This site poses a mixed chemical problem: a binder must cover hydrophobic side chains on helices and strands while also accommodating the charges and exposed backbone of neighboring loops. The target is a GIY-YIG nuclease family protein from Neobacillus, possibly a single domain, and the binder is an antibody Fv.

Target: MSNSFGNIDNIPSRDLPKKPGVYLLHDKKTGWIYVGGTKNIRSRISVHRSLLHRKKHTNNQLQKAYDKGELFVYVLVVLPSTETKTRIEEIEGYFIKAIPTLFAIDSINLRCND

Starting design: VH: QVQLQQSGAELMKPGASVKISCKATGYTFTSSTMAWVKQRPGHGLEWIGEITPIINLLNYNEKFKGKATFTADTSSNTAYMQLSSLTSEDSAVYYCARQPLMYTYFDYWGQGTTLTVSS VL: DIQMTQTTSSLSASLGDRVTISCRASQDVGSSLNWYQQKPDGTVKLLIYYASNLQSGVPSRFSGSGSGTDYSLTISNLEQEDIATYFCQQRWDYLSTFGGGTKLEIK

Structure prediction before any mutation:
């Protein structure tokens, strides 16, 4: 299934929007997922990639997934440029809360970031 | 198989309101977003907005704020769009379309609902 | 707002032809570009997503290409059932927009 922007190392920066939104990083090997919200998807993914490449990421599960070469990027929603940080964090929280229910039904073994 | 079944054609007078339904079958209703699209002759396709039922997230094209209102009933797997204060400009075919979560495309569309607004 | 332009509103071709339909975005849409087919009866189907990925169940004679601002849908070996209007769509921005459509007719 090739329905992602691709492996985090291989995505051209220009393919990611400079927009607020909620994104998802998927460890395809274990099914684990990380959900994040940001004012700028392109910048946030770039920061993740830089930290992961330098082995400086503070999230151990993300670093482990990246080191195995199995970390893939998805955009869950793109939001208006006027969207507030507080609202983006609220929407992110709704996705995190809903994900176990969503993916248990679809037989996908996904785990959210904690 | 995924199917989106829309309510039937509507003939309405200016100033009225109408509610168009879109019943989903063949997939988990809460695992996707439902979009609404307007088509007038000579104007192509226009995205009205969308609802993501599991989180009750409503996104509207600014042009349609105040005109369109989205709701969803997860017990009947049905999405609704209400159009208010109808004018002849609202005469169009309206589609619902599914966007699976984690993707940005509309993979299944309803059959369309024709709305005619005339005096 | 991102404007999507399909400069050819109508196109005539013969059975068996190769047809290319163009779509231009007013700015880079990062390959977040989809193609849809609308049959004369109003039925709409997804053909291509993310510029070049063929949707399941769509004949392999359909292909998509392009990047940045310029995108194309190609139909090889044109068949009678391909009579339809074809729309591109960007999902790069919050406000999704469609091209004006290209109506394909058989000579």
């Amino acid at each position: 299934m090739s329905n992602s922007f691709g492996n985090i190392d291989n995505i051209p920066s220009r393919d990611l929007p400079k927009k607020p939104g909620v994104y998802l990083l998927h460890d395809k090997k274990t099914g684990w997922i990380y959900v994040g919200g940001t004012k700028n998807i392109r910048s946030r993914i770039s920061v993740h990639r830089s930290l992961l490449h330098r082995k400086k990421h503070t999230n151990n599960q993300l670093q482990k997934a990246y080191d195995k070469g199995e970390l893939f990027v998805y955009v869950l929603v793109v939001l208006p440029s006027t969207e507030t940080k507080t609202r983006i964090e609220e929407i992110e929280g709704y996705f995190i809360k809903a994900i176990p229910t969503l993916f248990a039904i679809d037989s996908i073994n996904l785990r959210c970031n904690d | 198989q995924v199917q989106l079944q829309q309510s039937g054609a509507e003939l309405m007078k200016p100033g009225a309101s109408v509610k168009i339904s879109c019943k989903a079958t063949g997939y988990t209703f809460t695992s996707s977003t439902m979009a609404w699209v307007k088509q007038r002759p000579g104007h192509g396709l226009e995205w009205i907005g969308e609802i993501t039922p599991i989180i009750n997230l409503l996104n509207y094209n600014e042009k349609f704020k105040g005109k369109a209102t989205f709701t969803a009933d997860t017990s009947s797997n049905t999405a609704y769009m209400q159009l208010s204060s109808l004018t002849s400009e609202d005469s169009a075919v309206y589609y619902c379309a599914r966007q699976p979560l984690m993707y940005t495309y509309f993979d299944y569309w309803g059959q369309g609902t024709t709305l005619t607004v005339s005096s | 707002d991102i404007q999507m332009t399909q400069t050819t509103s109508s196109l005539s071709a013969s059975l068996g032809d190769r047809v290319t339909i163009s779509c231009r975005a007013s700015q880079d849409v990062g390959s977040s570009l989809n193609w849809y087919q609308q049959k004369p009866d109003g039925t709409v189907k997804l053909l291509i997503y993310y510029a070049s990925n063929l949707q399941s169940g769509v004949p392999s004679r359909f292909s998509g290409s392009g990047s940045g601002t310029d995108y194309s849908l190609t139909i090889s070996n044109l068949e009678q059932e391909d009579i339809a209007t074809y729309f591109c769509q960007q999902r790069w921005d919050y406000l999704s927009t469609f091209g004006g459509g290209t109506k394909l007719e058989i000579k």

All structures and outcomes here are computed predictions, untested by experiment. H: and L: mark the binder's heavy and light chains, numbered sequentially, and unprefixed residues are the target's. Each mutant is built on the current lead, initially the starting design.

## Mutant 1

Q: H:I54 rests against helical A98 and L102. Is predicted binding gained or reduced with H:I54F?

A: Greatly reduced. No reliable pose emerges, so we can only infer that the rigid ring fits this surface poorly.

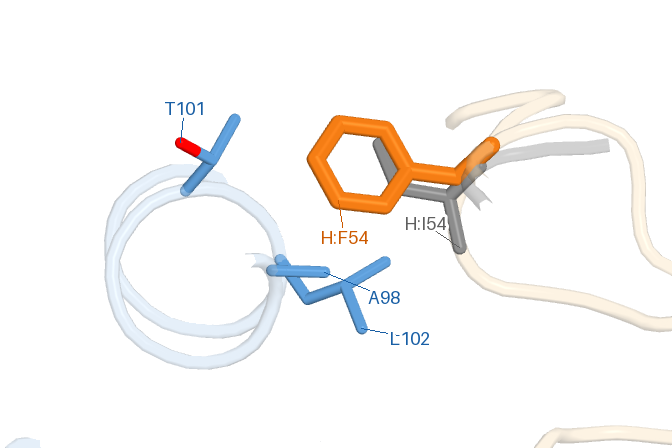
H:I54F overlaid on the lead's pose near A98 and L102, with the old side chain gray, the new one orange and target residues blue. Dashes in these pictures mark polar contacts in a single prediction; the description keeps to bonds found in a majority of the models.

## Mutant 2

Q: H:M102 lies against L24, Y74 and F103. Where is H:M102T predicted to land relative to the current lead?

A: Far below it, with its placement uncertain. Threonine is probably too short and polar for this hydrophobic patch.

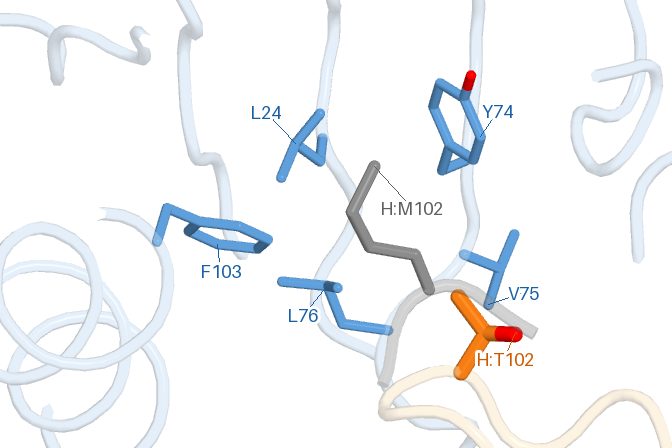
H:M102T overlaid on the lead's pose near L24, Y74 and F103.

## Mutant 3

Q: H:M102 occupies that patch, L:S31 grazes D15, and L:W92 covers D15, L16 and P17. Do H:M102L, L:S31K and L:W92F together make a stronger predicted binder?

A: Yes, much stronger, and all three carry forward. H:L102 keeps Y74 and F103, L:F92 covers the same loop, and L:K31 finds no stable partner. Elsewhere, L:Y49 gains N3 and L:Y50 gains F5. More compact hydrophobic residues may seat better, but no single mutation can take the credit.

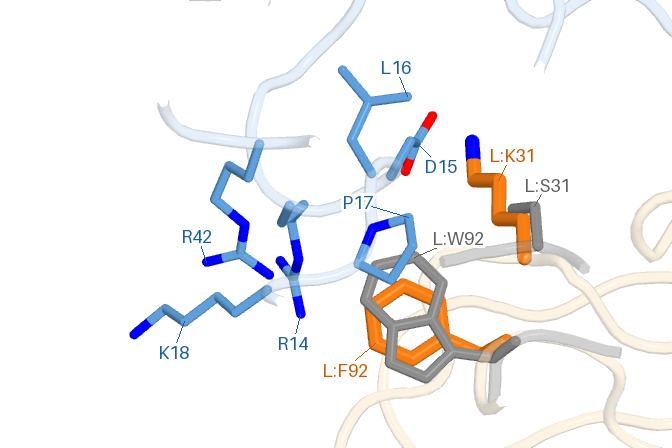
L:W92F and L:S31K beside D15, L16 and P17.

## Mutant 4

Q: L:S32 only brushes F5. Does L:S32W raise predicted binding?

A: It doesn't; it lowers it. Tryptophan meets S4 and F5 and hydrogen-bonds to the D15 backbone, but L:Y49 loses N3 and L:Y50 loses F5. Its bulk may displace useful neighbors.

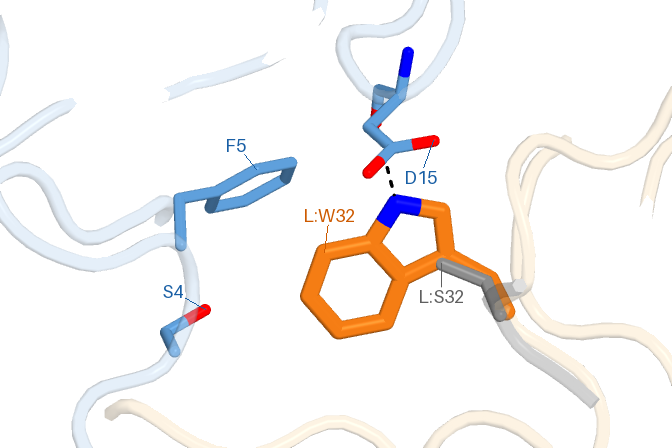
L:S32W beside S4, F5 and D15.

## Mutant 5

Q: H:T30 skims T101 and L102. After H:T30M, does modelled binding go down?

A: No, it stays about level, and the lead stands. Methionine forms no lasting contact, suggesting a peripheral position.

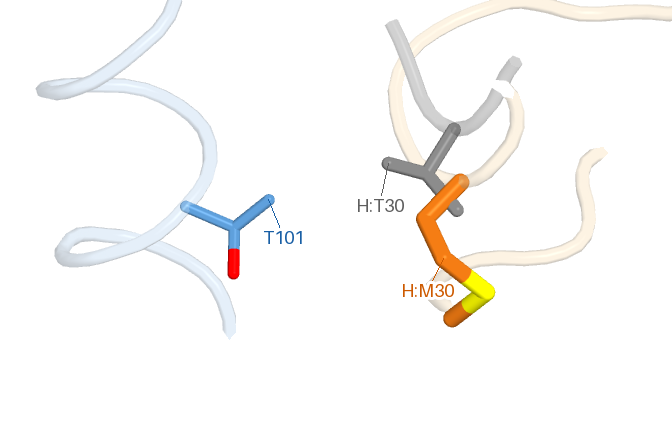
H:T30M near T101.

## Mutant 6

Q: L:G30 grazes R14 and D15, L:F92 covers D15 through P17, and L:Y94 meets V78, L79 and P80. Does predicted binding rise after L:G30Y, L:F92K and L:Y94F?

A: No, it falls sharply, leaving no trustworthy pose. Losing the ring of L:F92 is a plausible cause, but either accompanying mutation could contribute.

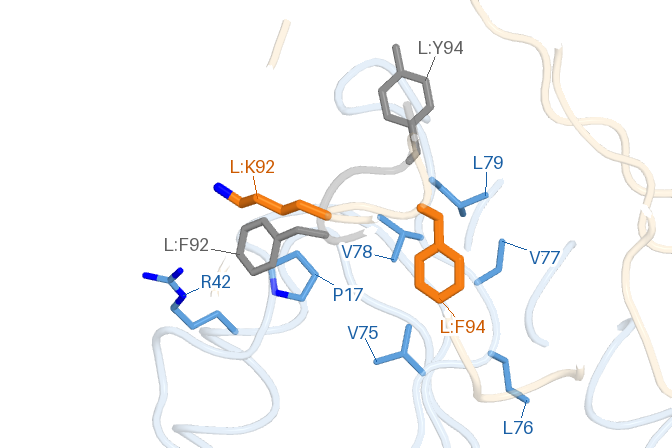
L:Y94F and L:F92K overlaid on the lead's pose near P17, R42, V78 and L79.

## Mutant 7

Q: H:L102 sits against Y74 and F103. Is computed binding gained or reduced with H:L102W?

A: Reduced. Tryptophan keeps both partners and reaches L24, so the contacts alone don't explain the loss. The patch may prefer a medium-sized hydrophobic chain to a broad ring.

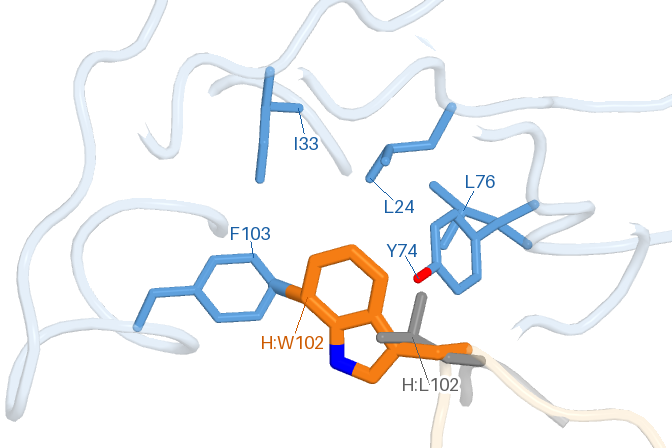
H:L102W beside L24, Y74 and F103.

## Mutant 8

Q: L:F92 lies along D15, L16 and P17. Where does the prediction put L:F92Y relative to the current lead?

A: Above it, making this the new lead. Tyrosine rests on P17 and K19 and hydrogen-bonds to R42 and the K18 backbone. L:K31 gains D15, L:Y50 gains S4 and L:D93 settles against K19, while H:Y105 loses its packing with N3. The added hydroxyl probably anchors the ring among polar groups.

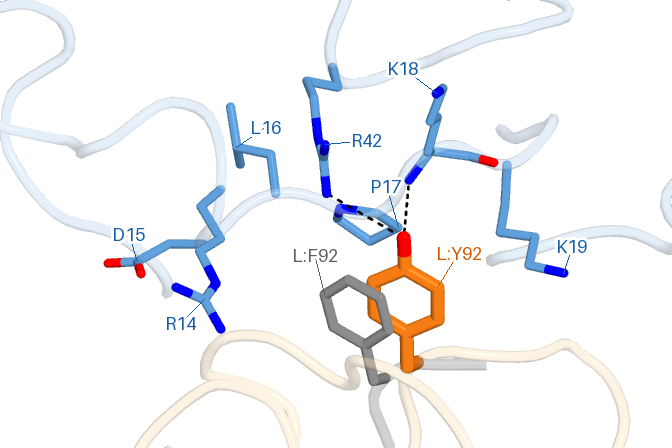
L:F92Y beside P17, K18, K19 and R42.

## Mutant 9

Q: L:Y92 now engages P17, K18, K19 and R42. Is L:Y92T expected to bind more strongly than the current lead?

A: No, far more weakly, and its pose is unresolved. Threonine has a hydroxyl too, but presumably lacks the ring's reach and packing surface.

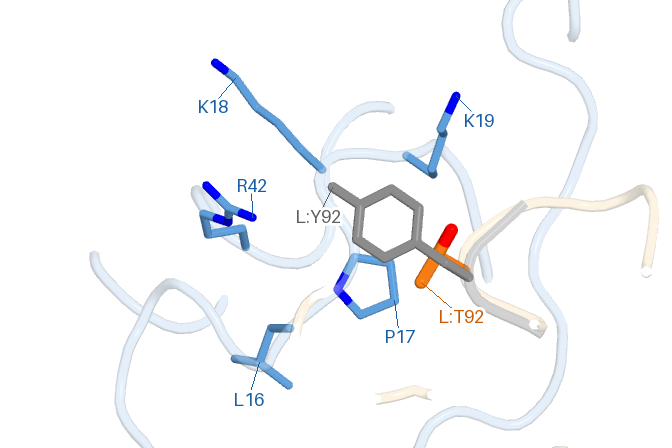
L:Y92T overlaid on the lead's pose near P17, K18, K19 and R42.

## Mutant 10

Q: H:S31 hardly reaches the target's L102. Does H:S31F raise modelled binding?

A: It doesn't; it lowers it. The ring presses against L102, but elsewhere L:K31 comes close to the likewise positive R14. Repulsion might offset the added packing.

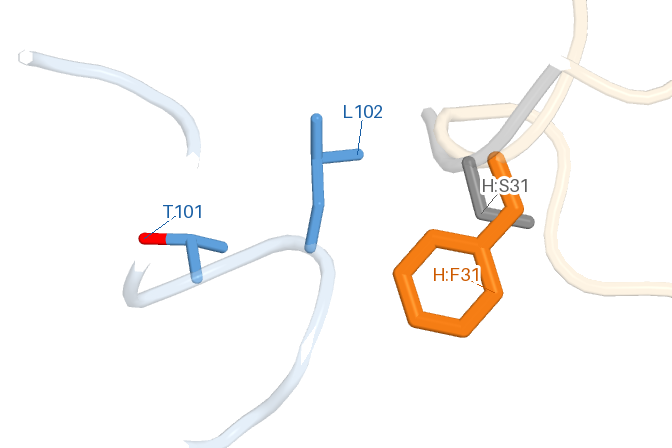
H:S31F beside T101 and L102.

## Mutant 11

Q: H:T104 makes only glancing contact with V75. Does predicted binding go down after H:T104R?

A: No, it goes up instead, and the mutation joins the lead. Arginine lies against F5 and V75. No salt bridge appears, so its long side chain probably helps through packing.

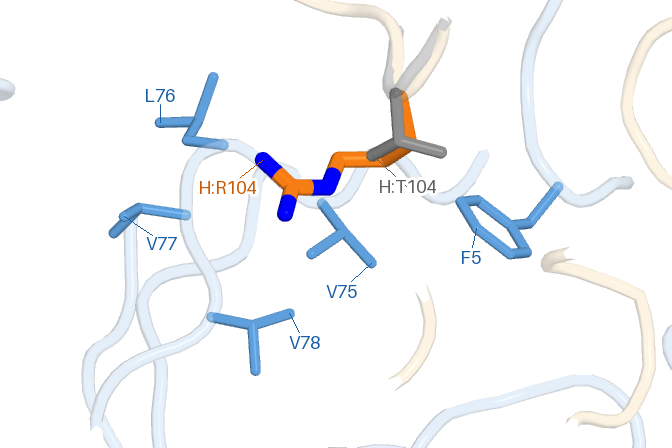
H:T104R beside F5 and V75.

## Mutant 12

Q: H:L57 contacts I91, L:G30 skims R14 and D15, and L:S32 brushes F5, D15 and P17. Does computed binding rise after H:L57A, L:G30T and L:S32G?

A: No, it falls. L:T30 hydrogen-bonds to the D15 backbone, and H:S31 and H:I55 gain contacts. However, H:A57 gives up I91, L:G32 has no steady partner, and the L:Y92 bond to R42 is among the losses elsewhere. These may outweigh the gains, though the mutations' effects cannot be separated.

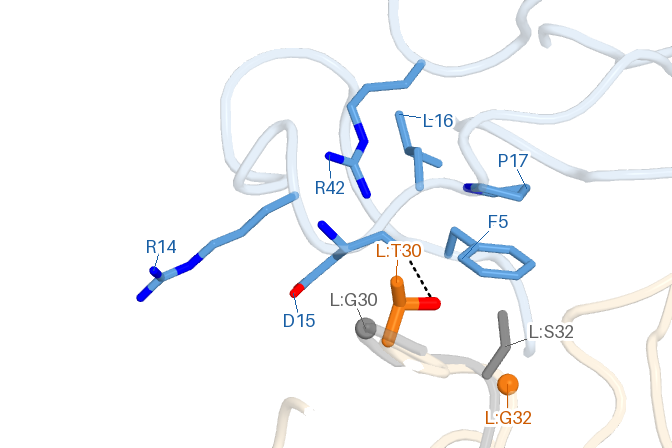
L:G30T and L:S32G near F5, R14, D15 and P17.

## Mutant 13

Q: H:I54 still rests against A98 and L102. Is predicted binding gained or reduced with H:I54L?

A: Neither; it's essentially unchanged, and isoleucine stays. Leucine keeps the same partners, suggesting that this spot accepts similarly sized aliphatic chains more readily than phenylalanine.

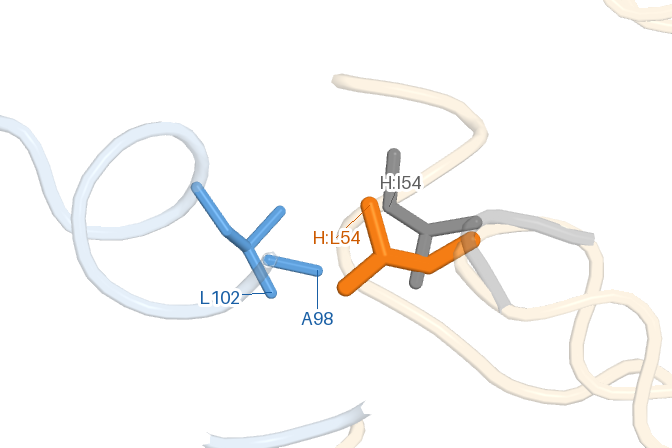
H:I54L beside A98 and L102.

## Mutant 14

Q: L:K31 now touches F5 and D15 and hydrogen-bonds to the F5 backbone. Where is the reversion L:K31S predicted to land?

A: On par with the current lead, which keeps lysine. Serine retains only D15, so lysine's extra contacts seem dispensable. This hints that mutant 3 owes more to its other mutations, although the background has since changed.

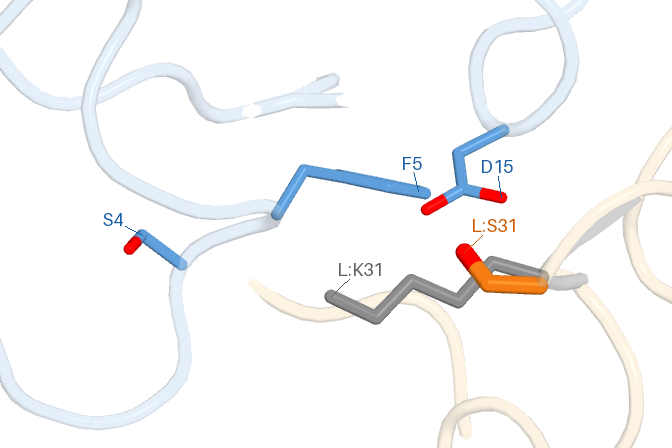
L:K31S near S4, F5 and D15.

## Mutant 15

Q: L:S32 lightly touches F5, D15 and P17. Is L:S32K a stronger predicted binder than the current lead?

A: No, roughly equivalent, and it is not kept. Lysine meets F5, and L:Y92 gains D15 and bonds to the R14 and L16 backbone. Meanwhile, H:R104 loses V75 and L:K31 loses F5, so the changes plausibly cancel.

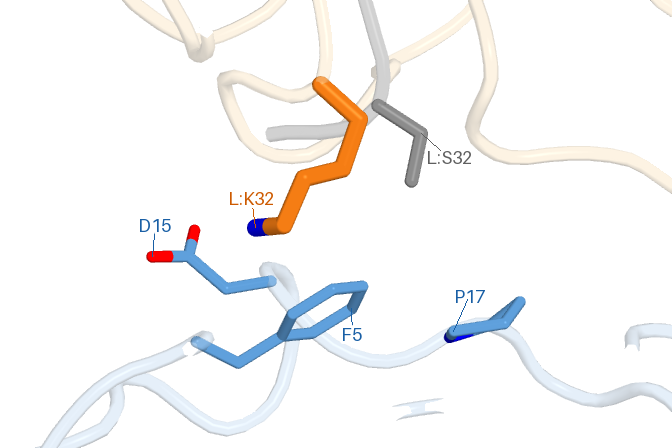
L:S32K near F5, D15 and P17.

## Mutant 16

Q: H:T30 grazes L102, H:Y103 lies against N3 and Y74, and H:R104 meets F5 and V75. Do H:T30K, H:Y103E and H:R104T raise predicted binding?

A: They don't; they lower it greatly. H:E103 hydrogen-bonds to S2 and the N3 backbone, while H:K30 and H:T104 scarcely reach the target. H:Y105, L:K31 and L:Y49 lose hydrogen bonds. Mutant 11 suggests that removing arginine contributes, and losing the tyrosine ring may add to the cost.

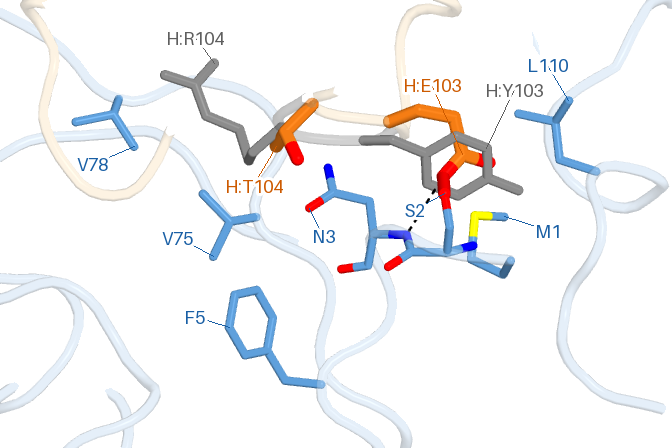
H:Y103E and H:R104T near S2, N3, F5 and V75.

## The resulting design

The best design carries H:M102L, H:T104R, L:S31K and L:W92Y, and is predicted to bind far better than the start, in a confidently modelled pose.

Final design: VH: QVQLQQSGAELMKPGASVKISCKATGYTFTSSTMAWVKQRPGHGLEWIGEITPIINLLNYNEKFKGKATFTADTSSNTAYMQLSSLTSEDSAVYYCARQPLLYRYFDYWGQGTTLTVSS VL: DIQMTQTTSSLSASLGDRVTISCRASQDVGKSLNWYQQKPDGTVKLLIYYASNLQSGVPSRFSGSGSGTDYSLTISNLEQEDIATYFCQQRYDYLSTFGGGTKLEIK

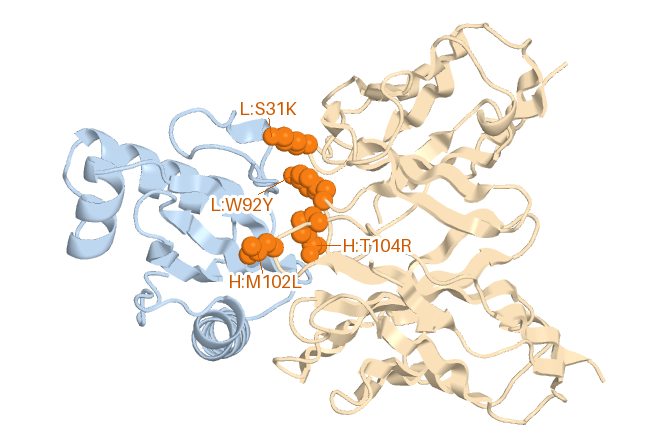
The final complex, with the target pale blue, the binder pale orange and side chains that differ from the start as orange spheres.

What does this target want? On its helices, the predictions favor aliphatic side chains: isoleucine or leucine at H:54 against A98 and L102, alongside H:I55, H:L57 and H:L101 over I91, Y94 and F95. They favor a medium-sized hydrophobic residue at H:102 for Y74 and F103, and arginine's reach at H:104 for F5 and V75.

At the loops, they favor tyrosine at L:92, combining packing on P17 and K19 with hydrogen bonds to R42 and the K18 backbone. The modelled interface also includes the L:D93 salt bridge to K19 and tyrosines at H:103, H:105, L:49, L:50 and L:94, though none is tested alone.

The predictions argue against aromatic bulk at H:31, H:54, H:102 and L:32, and against threonine at H:102 or L:92. Extra contacts at the rim do not reliably improve predicted binding, so weigh each against what its neighbors lose.